# An antibody Fv against a MazF family transcriptional regulator

The target is a MazF family transcriptional regulator from Pseudonocardiales.

Target sequence: MRRGEVWRYRSVIEREGRSPLRLILSADSLIASSSVPTVYGAHFADTDPQSLVAVRVGEFGWANLVEIDRPLRSRLIERVGEATTVEMEQIDNALRATFEL

Starting Fv, numbered sequentially along each chain: VH: DVQLQESGPSLVKPSQTLSLTCSVTGDVLSIIGLSWIRKFPGNRLEYMGYVTRGGGTYYNPSLKSRISITRDTSKNQYYLDLNSVTTEDTATYYCANQLLDYWGQGTLVTVSA VL: DIVLTQSPATLSVTPGNSVSLSCRASQSIERHLHWYQQKSHESPRLLIKFASELVSGIPSRFSGSGSGTDFTLSINSVETEDFGMYFCQQSHALPRTFGGGTKLEIK

Structure prediction before any mutation:
Amino acid sequence: MRRGEVWRYRSVIEREGRSPLRLILSADSLIASSSVPTVYGAHFADTDPQSLVAVRVGEFGWANLVEIDRPLRSRLIERVGEATTVEMEQIDNALRATFEL
Amino acid sequence: DVQLQESGPSLVKPSQTLSLTCSVTGDVLSIIGLSWIRKFPGNRLEYMGYVTRGGGTYYNPSLKSRISITRDTSKNQYYLDLNSVTTEDTATYYCANQLLDYWGQGTLVTVSA
Amino acid sequence: DIVLTQSPATLSVTPGNSVSLSCRASQSIERHLHWYQQKSHESPRLLIKFASELVSGIPSRFSGSGSGTDFTLSINSVETEDFGMYFCQQSHALPRTFGGGTKLEIK
């Protein structure tokens, strides 16, 4: 698992029409830490949110940087893809905007 | 495990609308979205477009004015409509998971007068 | 659209020998290149994703390499069940595009 990968998340409680995908946002050094059971992930929207902090990532939809959560590693069950270099540059810019950095 | 199966007419007349259904069974929630791909005589593959579970769509610009991809989540079915067909639309049509990792068996559609 | 050029168009091989199939992209697609096998009257089967990642359940005699514009699918010690069509496919940009295919046939 590395930053910029797109993973399928399996919810315990609900299986609704929302995208099950997460874009991994955590730094690779934090992902490598065995003491941290979660990572930061952005949710995907299926339609363009029309937001400065939403970034299209291939066919996965729009990574929505206002919808960041901390999925358990054990529930990230399948790597389905990864963002391109250009897409991750856009994600980084969206993160800076979201957090005013 | 998920299964995809295409269904619809095998023969369509020129100028008519080609309408196909993709039925999804098994682990239906593992489907992120559904793509349509066609294979022409001579082994040329063309990506037609997709619809996501949430209703977002993409259509190949080569087909934009003629194609519609829709879904009915209550039936776990996905639909392809291709308008104003010609003999050049004769192909085997596949549905696949949006990531193209799982494909249906395909259905041959012939467009002939 | 990103054009994928596969070569050769046809490759004749005796079972037990090894082969390499080429796919060249019209622009850099990083590692967003995938390989499929399609046998007669069957649907495409994903073999390799992201240039070099072997899909679960695919025999280890299949391998992929390359990045940018030049990609190779290798089959070590071809078996009779490996004959058929091979396609490369890119997911770097929409629309997704496919190569013209390589037919692997018995010599």

All structures and effects on binding described here are computed predictions, not laboratory measurements.

## CDR-H1, CDR-H3 and the light-chain loops

The first mutant is heavy I32Q, in CDR-H1, where the isoleucine rests against target Leu21. The variant shows far poorer predicted binding than the starting design, which remains the parent. The model cannot place it reliably on the target, so its contacts are unknown. A polar amide is probably a poor partner for the nonpolar leucine.

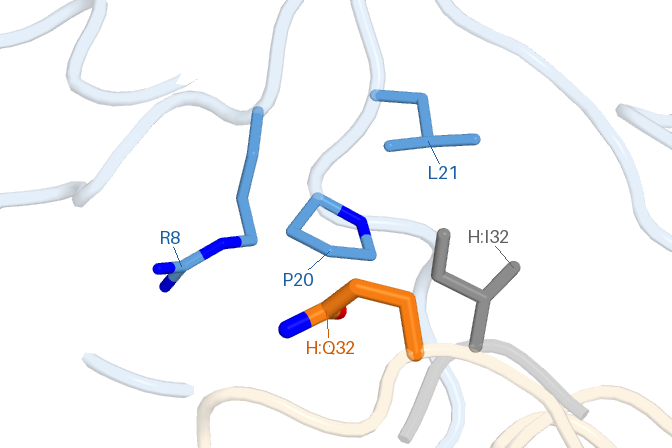
Heavy I32Q, with the old side chain in gray, the new one in orange, and target Arg8, Pro20 and Leu21 in blue. Here and below, any dashes link polar atoms that lie close in one sampled model; only those that persist from model to model count as bonds in the text.

Heavy L100I changes a CDR-H3 leucine that has no consistent contact with the target. The substitution enhances predicted affinity, and this mutant becomes the parent. The isoleucine makes no lasting contact either. Heavy Thr52 loses its packing and heavy Gly54 its backbone hydrogen bond with target Asp46, heavy Leu99 leaves target Phe60, and light Lys49 nears the similarly charged target Arg79. These shifts do not explain the gain, which may come from altered loop shape.

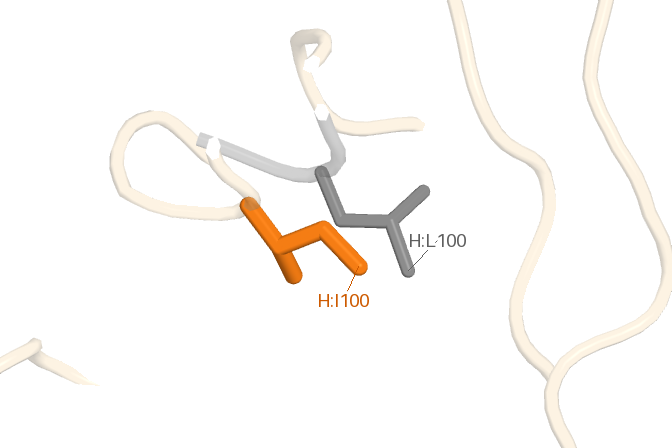
Heavy L100I, with no target residue near enough to be drawn.

Light E30M+E53S+H92N alters all three light-chain loops. In the parent, light Glu30 touches target Thr84 and Thr85 and hydrogen-bonds to the latter's backbone and side chain. Light Glu53 forms a salt bridge with target Arg79, and light His92 lies against target Thr84. The variant is predicted to perform far worse than the parent and is dropped. No dependable bound structure emerges. Losing the carboxylates is a plausible cause, but the changes cannot be judged separately.

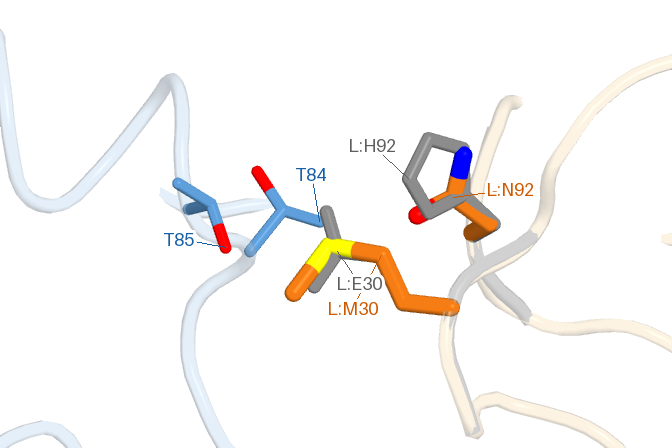
Light E30M and H92N, overlaid on the parent's pose beside target Thr84 and Thr85.

Heavy L99P replaces the CDR-H3 leucine that touches Val80, on a target strand. With this change applied, binding is expected to be greatly enhanced, and the mutant becomes the parent. Proline keeps that contact, while heavy Ile32 now reaches target Phe60 and light Leu94 meets target Gly58. The compact ring restricts the backbone and may hold the loop in a shape that lets neighbouring loops settle closer.

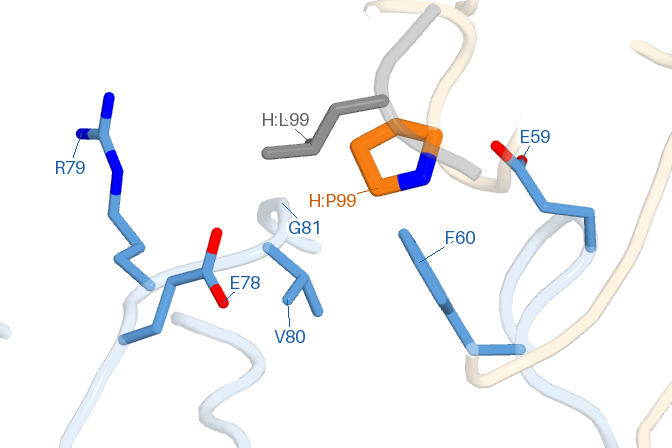
Heavy L99P with target Glu59, Phe60 and the stretch from Glu78 to Gly81.

## Facing target Asp46, Arg56 and Gly58

Heavy G54S adds a side chain to a CDR-H2 glycine that only grazes target Asp46. Were the binder to take it on, the predicted result would be weaker binding, so glycine stays. The serine hydrogen-bonds to target Asp46 and touches target Gly17, and heavy Thr52 regains its packing, but heavy Ile32 loses target Val80. The new polar contact may not repay the lost nonpolar one.

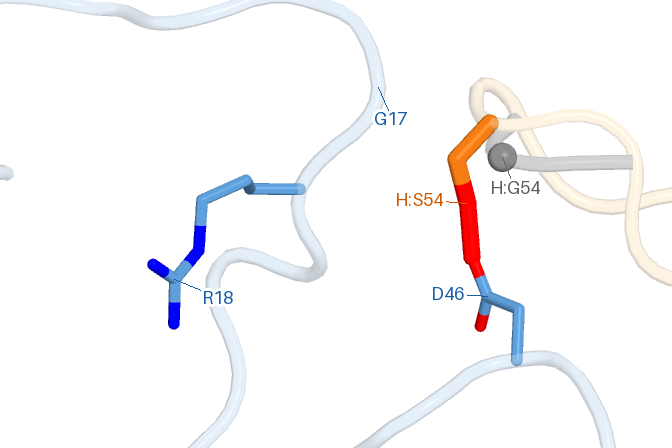
Heavy G54S near target Gly17, Arg18 and Asp46.

Light L94H changes the CDR-L3 leucine lying against target Gly58. The variant shows much poorer computed binding and is set aside. Histidine hydrogen-bonds to that glycine's backbone, and the heavy Ser30 backbone bonds to target Arg8, while light Glu30 comes off target Thr84. Glycine leaves the strand backbone exposed, and a leucine seems to cover it more favorably than a polar ring does.

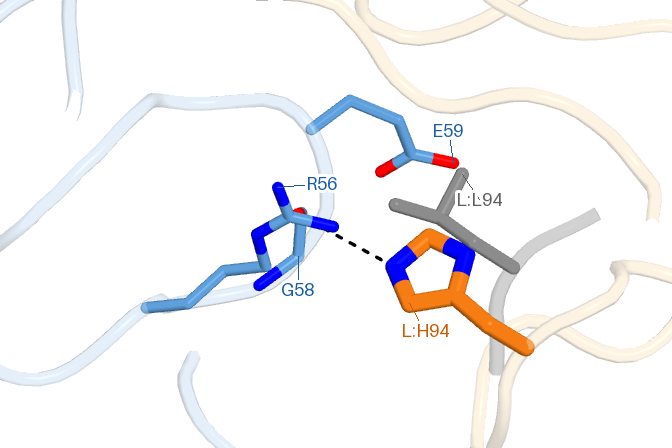
Light L94H beside target Arg56, Gly58 and Glu59.

Heavy Y58E replaces a CDR-H2 tyrosine in marginal contact with target Arg56. The substitution reduces modelled affinity and is not kept. Glutamate forms a salt bridge with the arginine, but light Leu94 parts from target Gly58. Surface salt bridges often yield little because both charges must shed water, and this one probably fails to offset the lost packing.

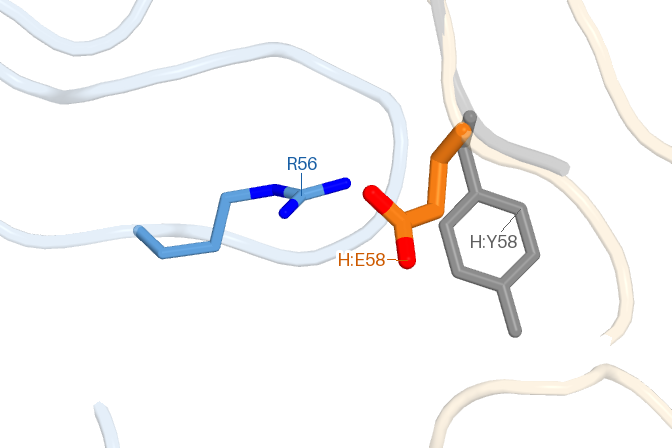
Heavy Y58E next to target Arg56.

## Along target Arg79 to Thr84

Heavy P99Y puts an aromatic ring where the CDR-H3 proline meets target Val80. In the prediction, the variant performs far worse than the parent, so proline stays. Tyrosine touches target Glu59, Phe60 and Val80, but heavy Ile32 trades target Phe60 and Val80 for Pro20, and heavy Thr52 loses its hydrogen bond to target Asp46. The bulky ring appears to crowd heavy Ile32 out, and the backbone restraint is gone too.

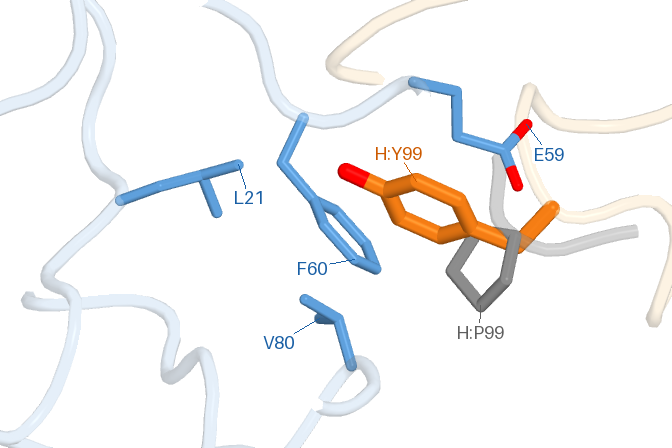
Heavy P99Y among target Leu21, Glu59, Phe60 and Val80.

Light H32F swaps rings in CDR-L1, where histidine sits against target Glu82 and Thr84. With this change applied, predicted binding is about maintained, and the parent stays as it is. Phenylalanine keeps both contacts and adds target Ala83. This position likely supplies a flat packing surface, which either ring can offer.

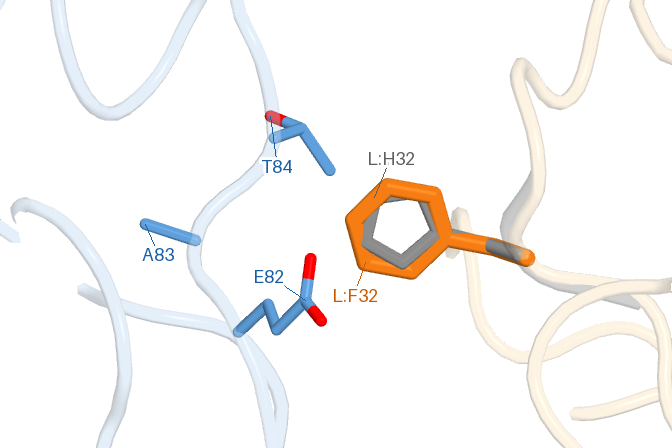
Light H32F alongside target Glu82, Ala83 and Thr84.

Light F50V changes the CDR-L2 phenylalanine that spans target Arg79, Gly81 and Glu82. Adopting it would bring a large predicted loss of binding, so the parent is retained. Valine only brushes target Glu82. Light His32 gains a hydrogen bond to that glutamate, and light Leu94 loses target Gly58. Valine is probably too short to cover the strand where target Gly81 leaves it open.

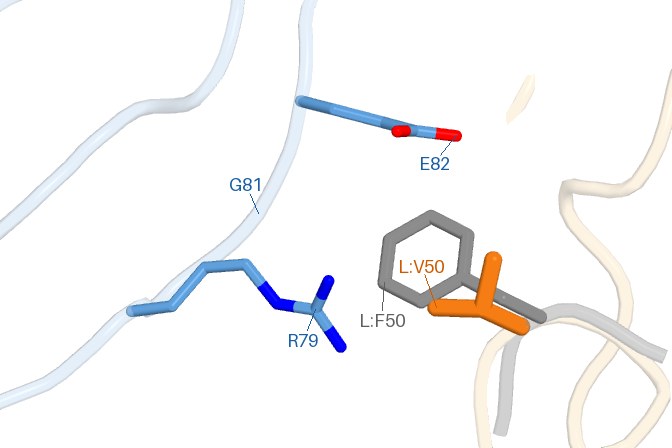
Light F50V opposite target Arg79, Gly81 and Glu82.

## The heavy-chain loops and CDR-L3

Heavy L29D+L34E+G56S spans CDR-H1 and CDR-H2. Heavy Leu29 skims target Arg8, heavy Leu34 has no regular target contact, and heavy Gly56 just reaches target Asp46 and Thr47. The variant shows far poorer modelled binding and is discarded. Heavy Asp29 lands near the negative target Glu14, heavy Glu34 finds no target partner, and heavy Ser56 touches target Trp62. Heavy Ile32 loses target Val80, and the heavy Thr52 hydrogen bond moves to the backbone of target Asp46. Charge repulsion or disturbed loop packing could contribute, though no change is isolated.

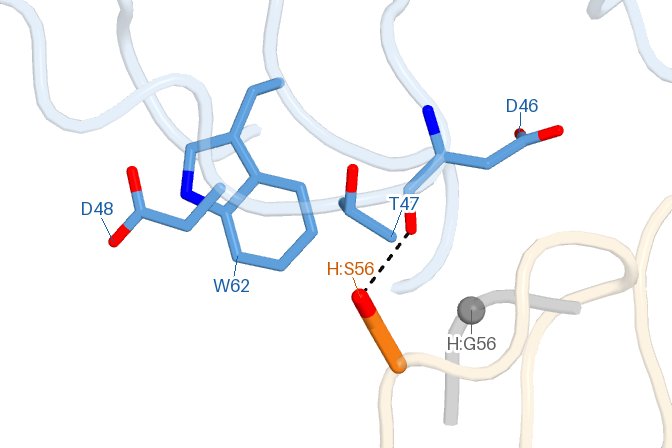
Heavy G56S with target Asp46, Thr47, Asp48 and Trp62.

The next mutant is heavy I32V + heavy Y50F + light R96W. Heavy Ile32 contacts target Leu21, Phe60 and Val80. Heavy Tyr50 hydrogen-bonds to target Arg56 and rests on target Glu59, which forms a salt bridge with light Arg96. Together the substitutions sharply reduce predicted affinity and are not kept. The bound arrangement is too uncertain to read. Shrinking a nonpolar side chain, removing a hydroxyl and breaking a charge pair could each play a part.

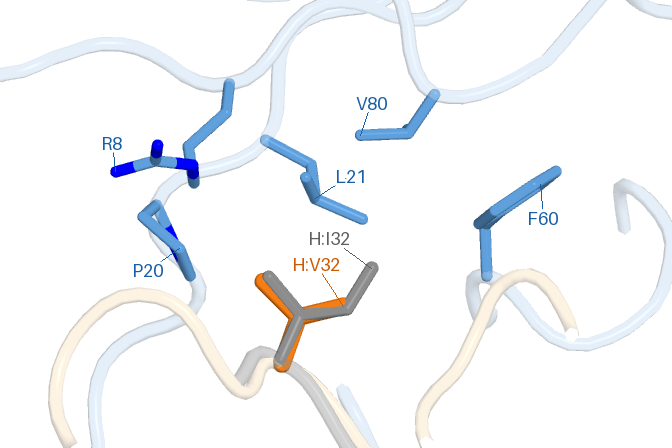
Heavy I32V, overlaid on the parent's pose, with target Arg8, Pro20, Leu21, Phe60 and Val80.

Heavy T52S + heavy Q98M + light H92Y changes residues that, respectively, hydrogen-bond to target Asp46, touch target Glu59 and touch target Thr84. The variant is predicted to perform better than the parent and replaces it. Each new side chain preserves the old contact, and heavy Pro99 now also reaches target Glu59. A closer fit at existing contacts may account for the gain, but credit belongs to the combination.

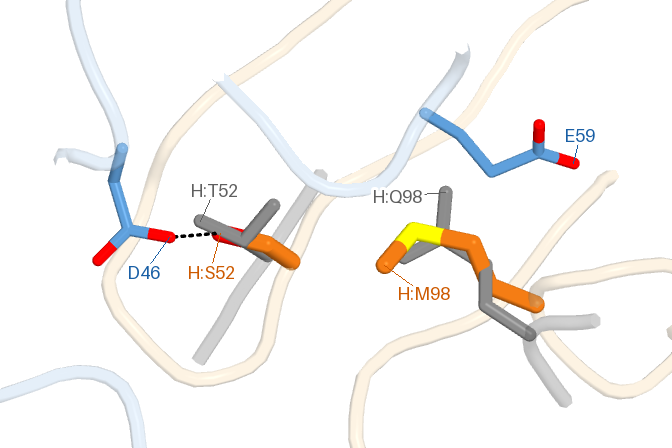
Heavy T52S and Q98M with target Asp46 and Glu59.

Heavy G56R puts a long, positive side chain where glycine lightly touches target Asp46. With this change applied, binding is expected to be reduced, and glycine is kept. The arginine forms a salt bridge with target Asp46, lies against target Gly61 and Trp62, and hydrogen-bonds to the backbone of target Glu59 and Phe60. It also approaches the target's own Arg56, and light Leu94 loses target Gly58. Repulsion and lost packing may outweigh the additions.

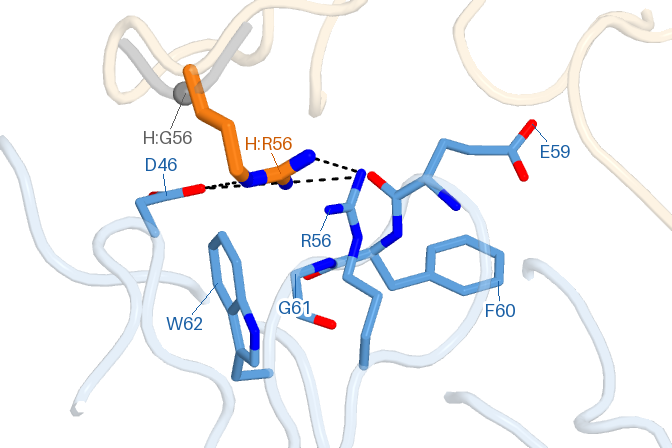
Heavy G56R amid target Asp46, Arg56 and Glu59 to Trp62.

Heavy L29G removes the CDR-H1 side chain at the fringe of target Arg8. Were the binder to take it on, predicted binding would be essentially unchanged, and the parent is retained. Glycine makes the same faint contact, suggesting that the leucine contributes little to the interface.

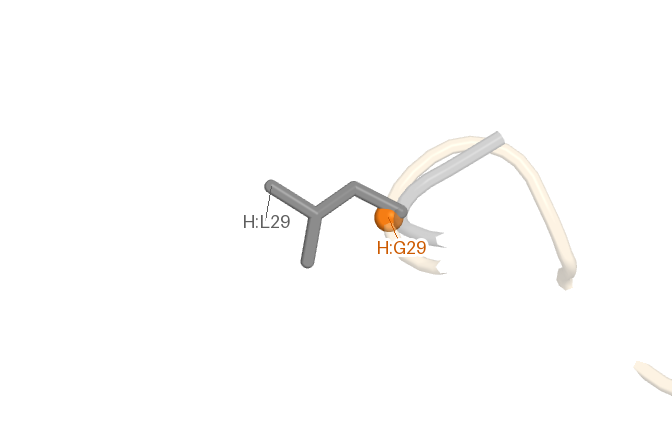
Heavy L29G, with no target residue within drawing range.

Heavy R53S+G56S+I100P alters CDR-H2 and CDR-H3. Heavy Arg53 has no persistent target contact, while heavy Gly56 and Ile100 graze target Asp46 and Glu59, respectively. The variant shows poorer predicted binding and is dropped. Heavy Ser56 touches target Asp46 and hydrogen-bonds to its backbone, the other new residues hold no contact, and heavy Pro99 loses target Glu59. Consecutive prolines may distort CDR-H3, or heavy position 56 may favor glycine, but this mutant cannot distinguish the causes.

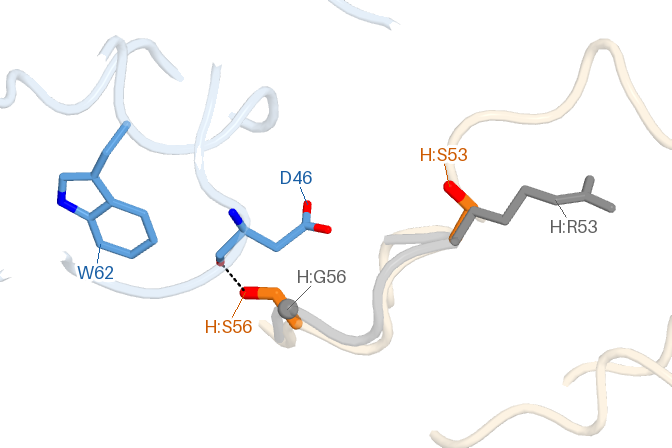
Heavy G56S and R53S with target Asp46 and Trp62.

## The whole interface

The best design carries heavy T52S+Q98M+L99P+L100I and light H92Y. It is predicted to bind far better than the starting design, and its interface is modelled with confidence.

Final sequence: VH: DVQLQESGPSLVKPSQTLSLTCSVTGDVLSIIGLSWIRKFPGNRLEYMGYVSRGGGTYYNPSLKSRISITRDTSKNQYYLDLNSVTTEDTATYYCANMPIDYWGQGTLVTVSA VL: DIVLTQSPATLSVTPGNSVSLSCRASQSIERHLHWYQQKSHESPRLLIKFASELVSGIPSRFSGSGSGTDFTLSINSVETEDFGMYFCQQSYALPRTFGGGTKLEIK

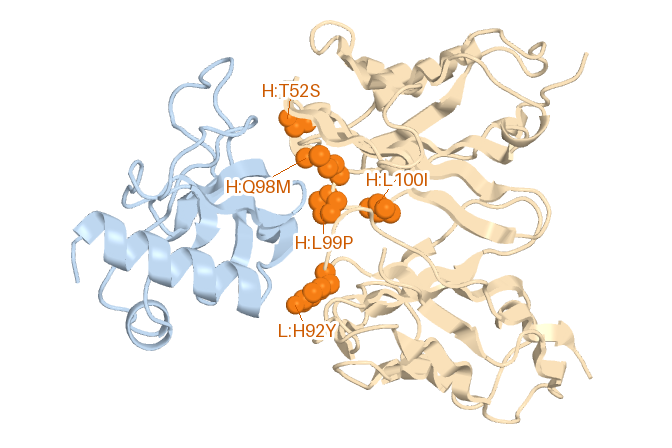
The final complex, with the target in pale blue, the binder in pale orange and the side chains that differ from the start as orange spheres.

The predictions favor compact nonpolar side chains over target Leu21, Phe60 and Val80: isoleucine at heavy 32 and proline at heavy 99, with isoleucine next to it at heavy 100. They also favor hydrophobic cover for the target's strand glycines, with light Phe50 over Gly81 and light Leu94 over Gly58. At light 32, either histidine or phenylalanine suits target Glu82 and Thr84.

The favored design adds matched polar partners. Light Glu30 pairs with target Thr85, light Glu53 with target Arg79, light Arg96 with target Glu59, heavy Tyr50 with target Arg56, and heavy Ser52 with target Asp46. Heavy Met98 and light Tyr92 supply packing against target Glu59 and Thr84. These positions are changed only in groups, so their individual worth is uncertain.

The predictions argue against glutamine at heavy 32, histidine at light 94, a bulky ring at heavy 99 and a small side chain at light 50. They also disfavor the tested replacements of heavy Gly54, Gly56 and Tyr58. On this target, a new hydrogen bond or salt bridge is not predicted to pay when it comes at the expense of existing nonpolar packing.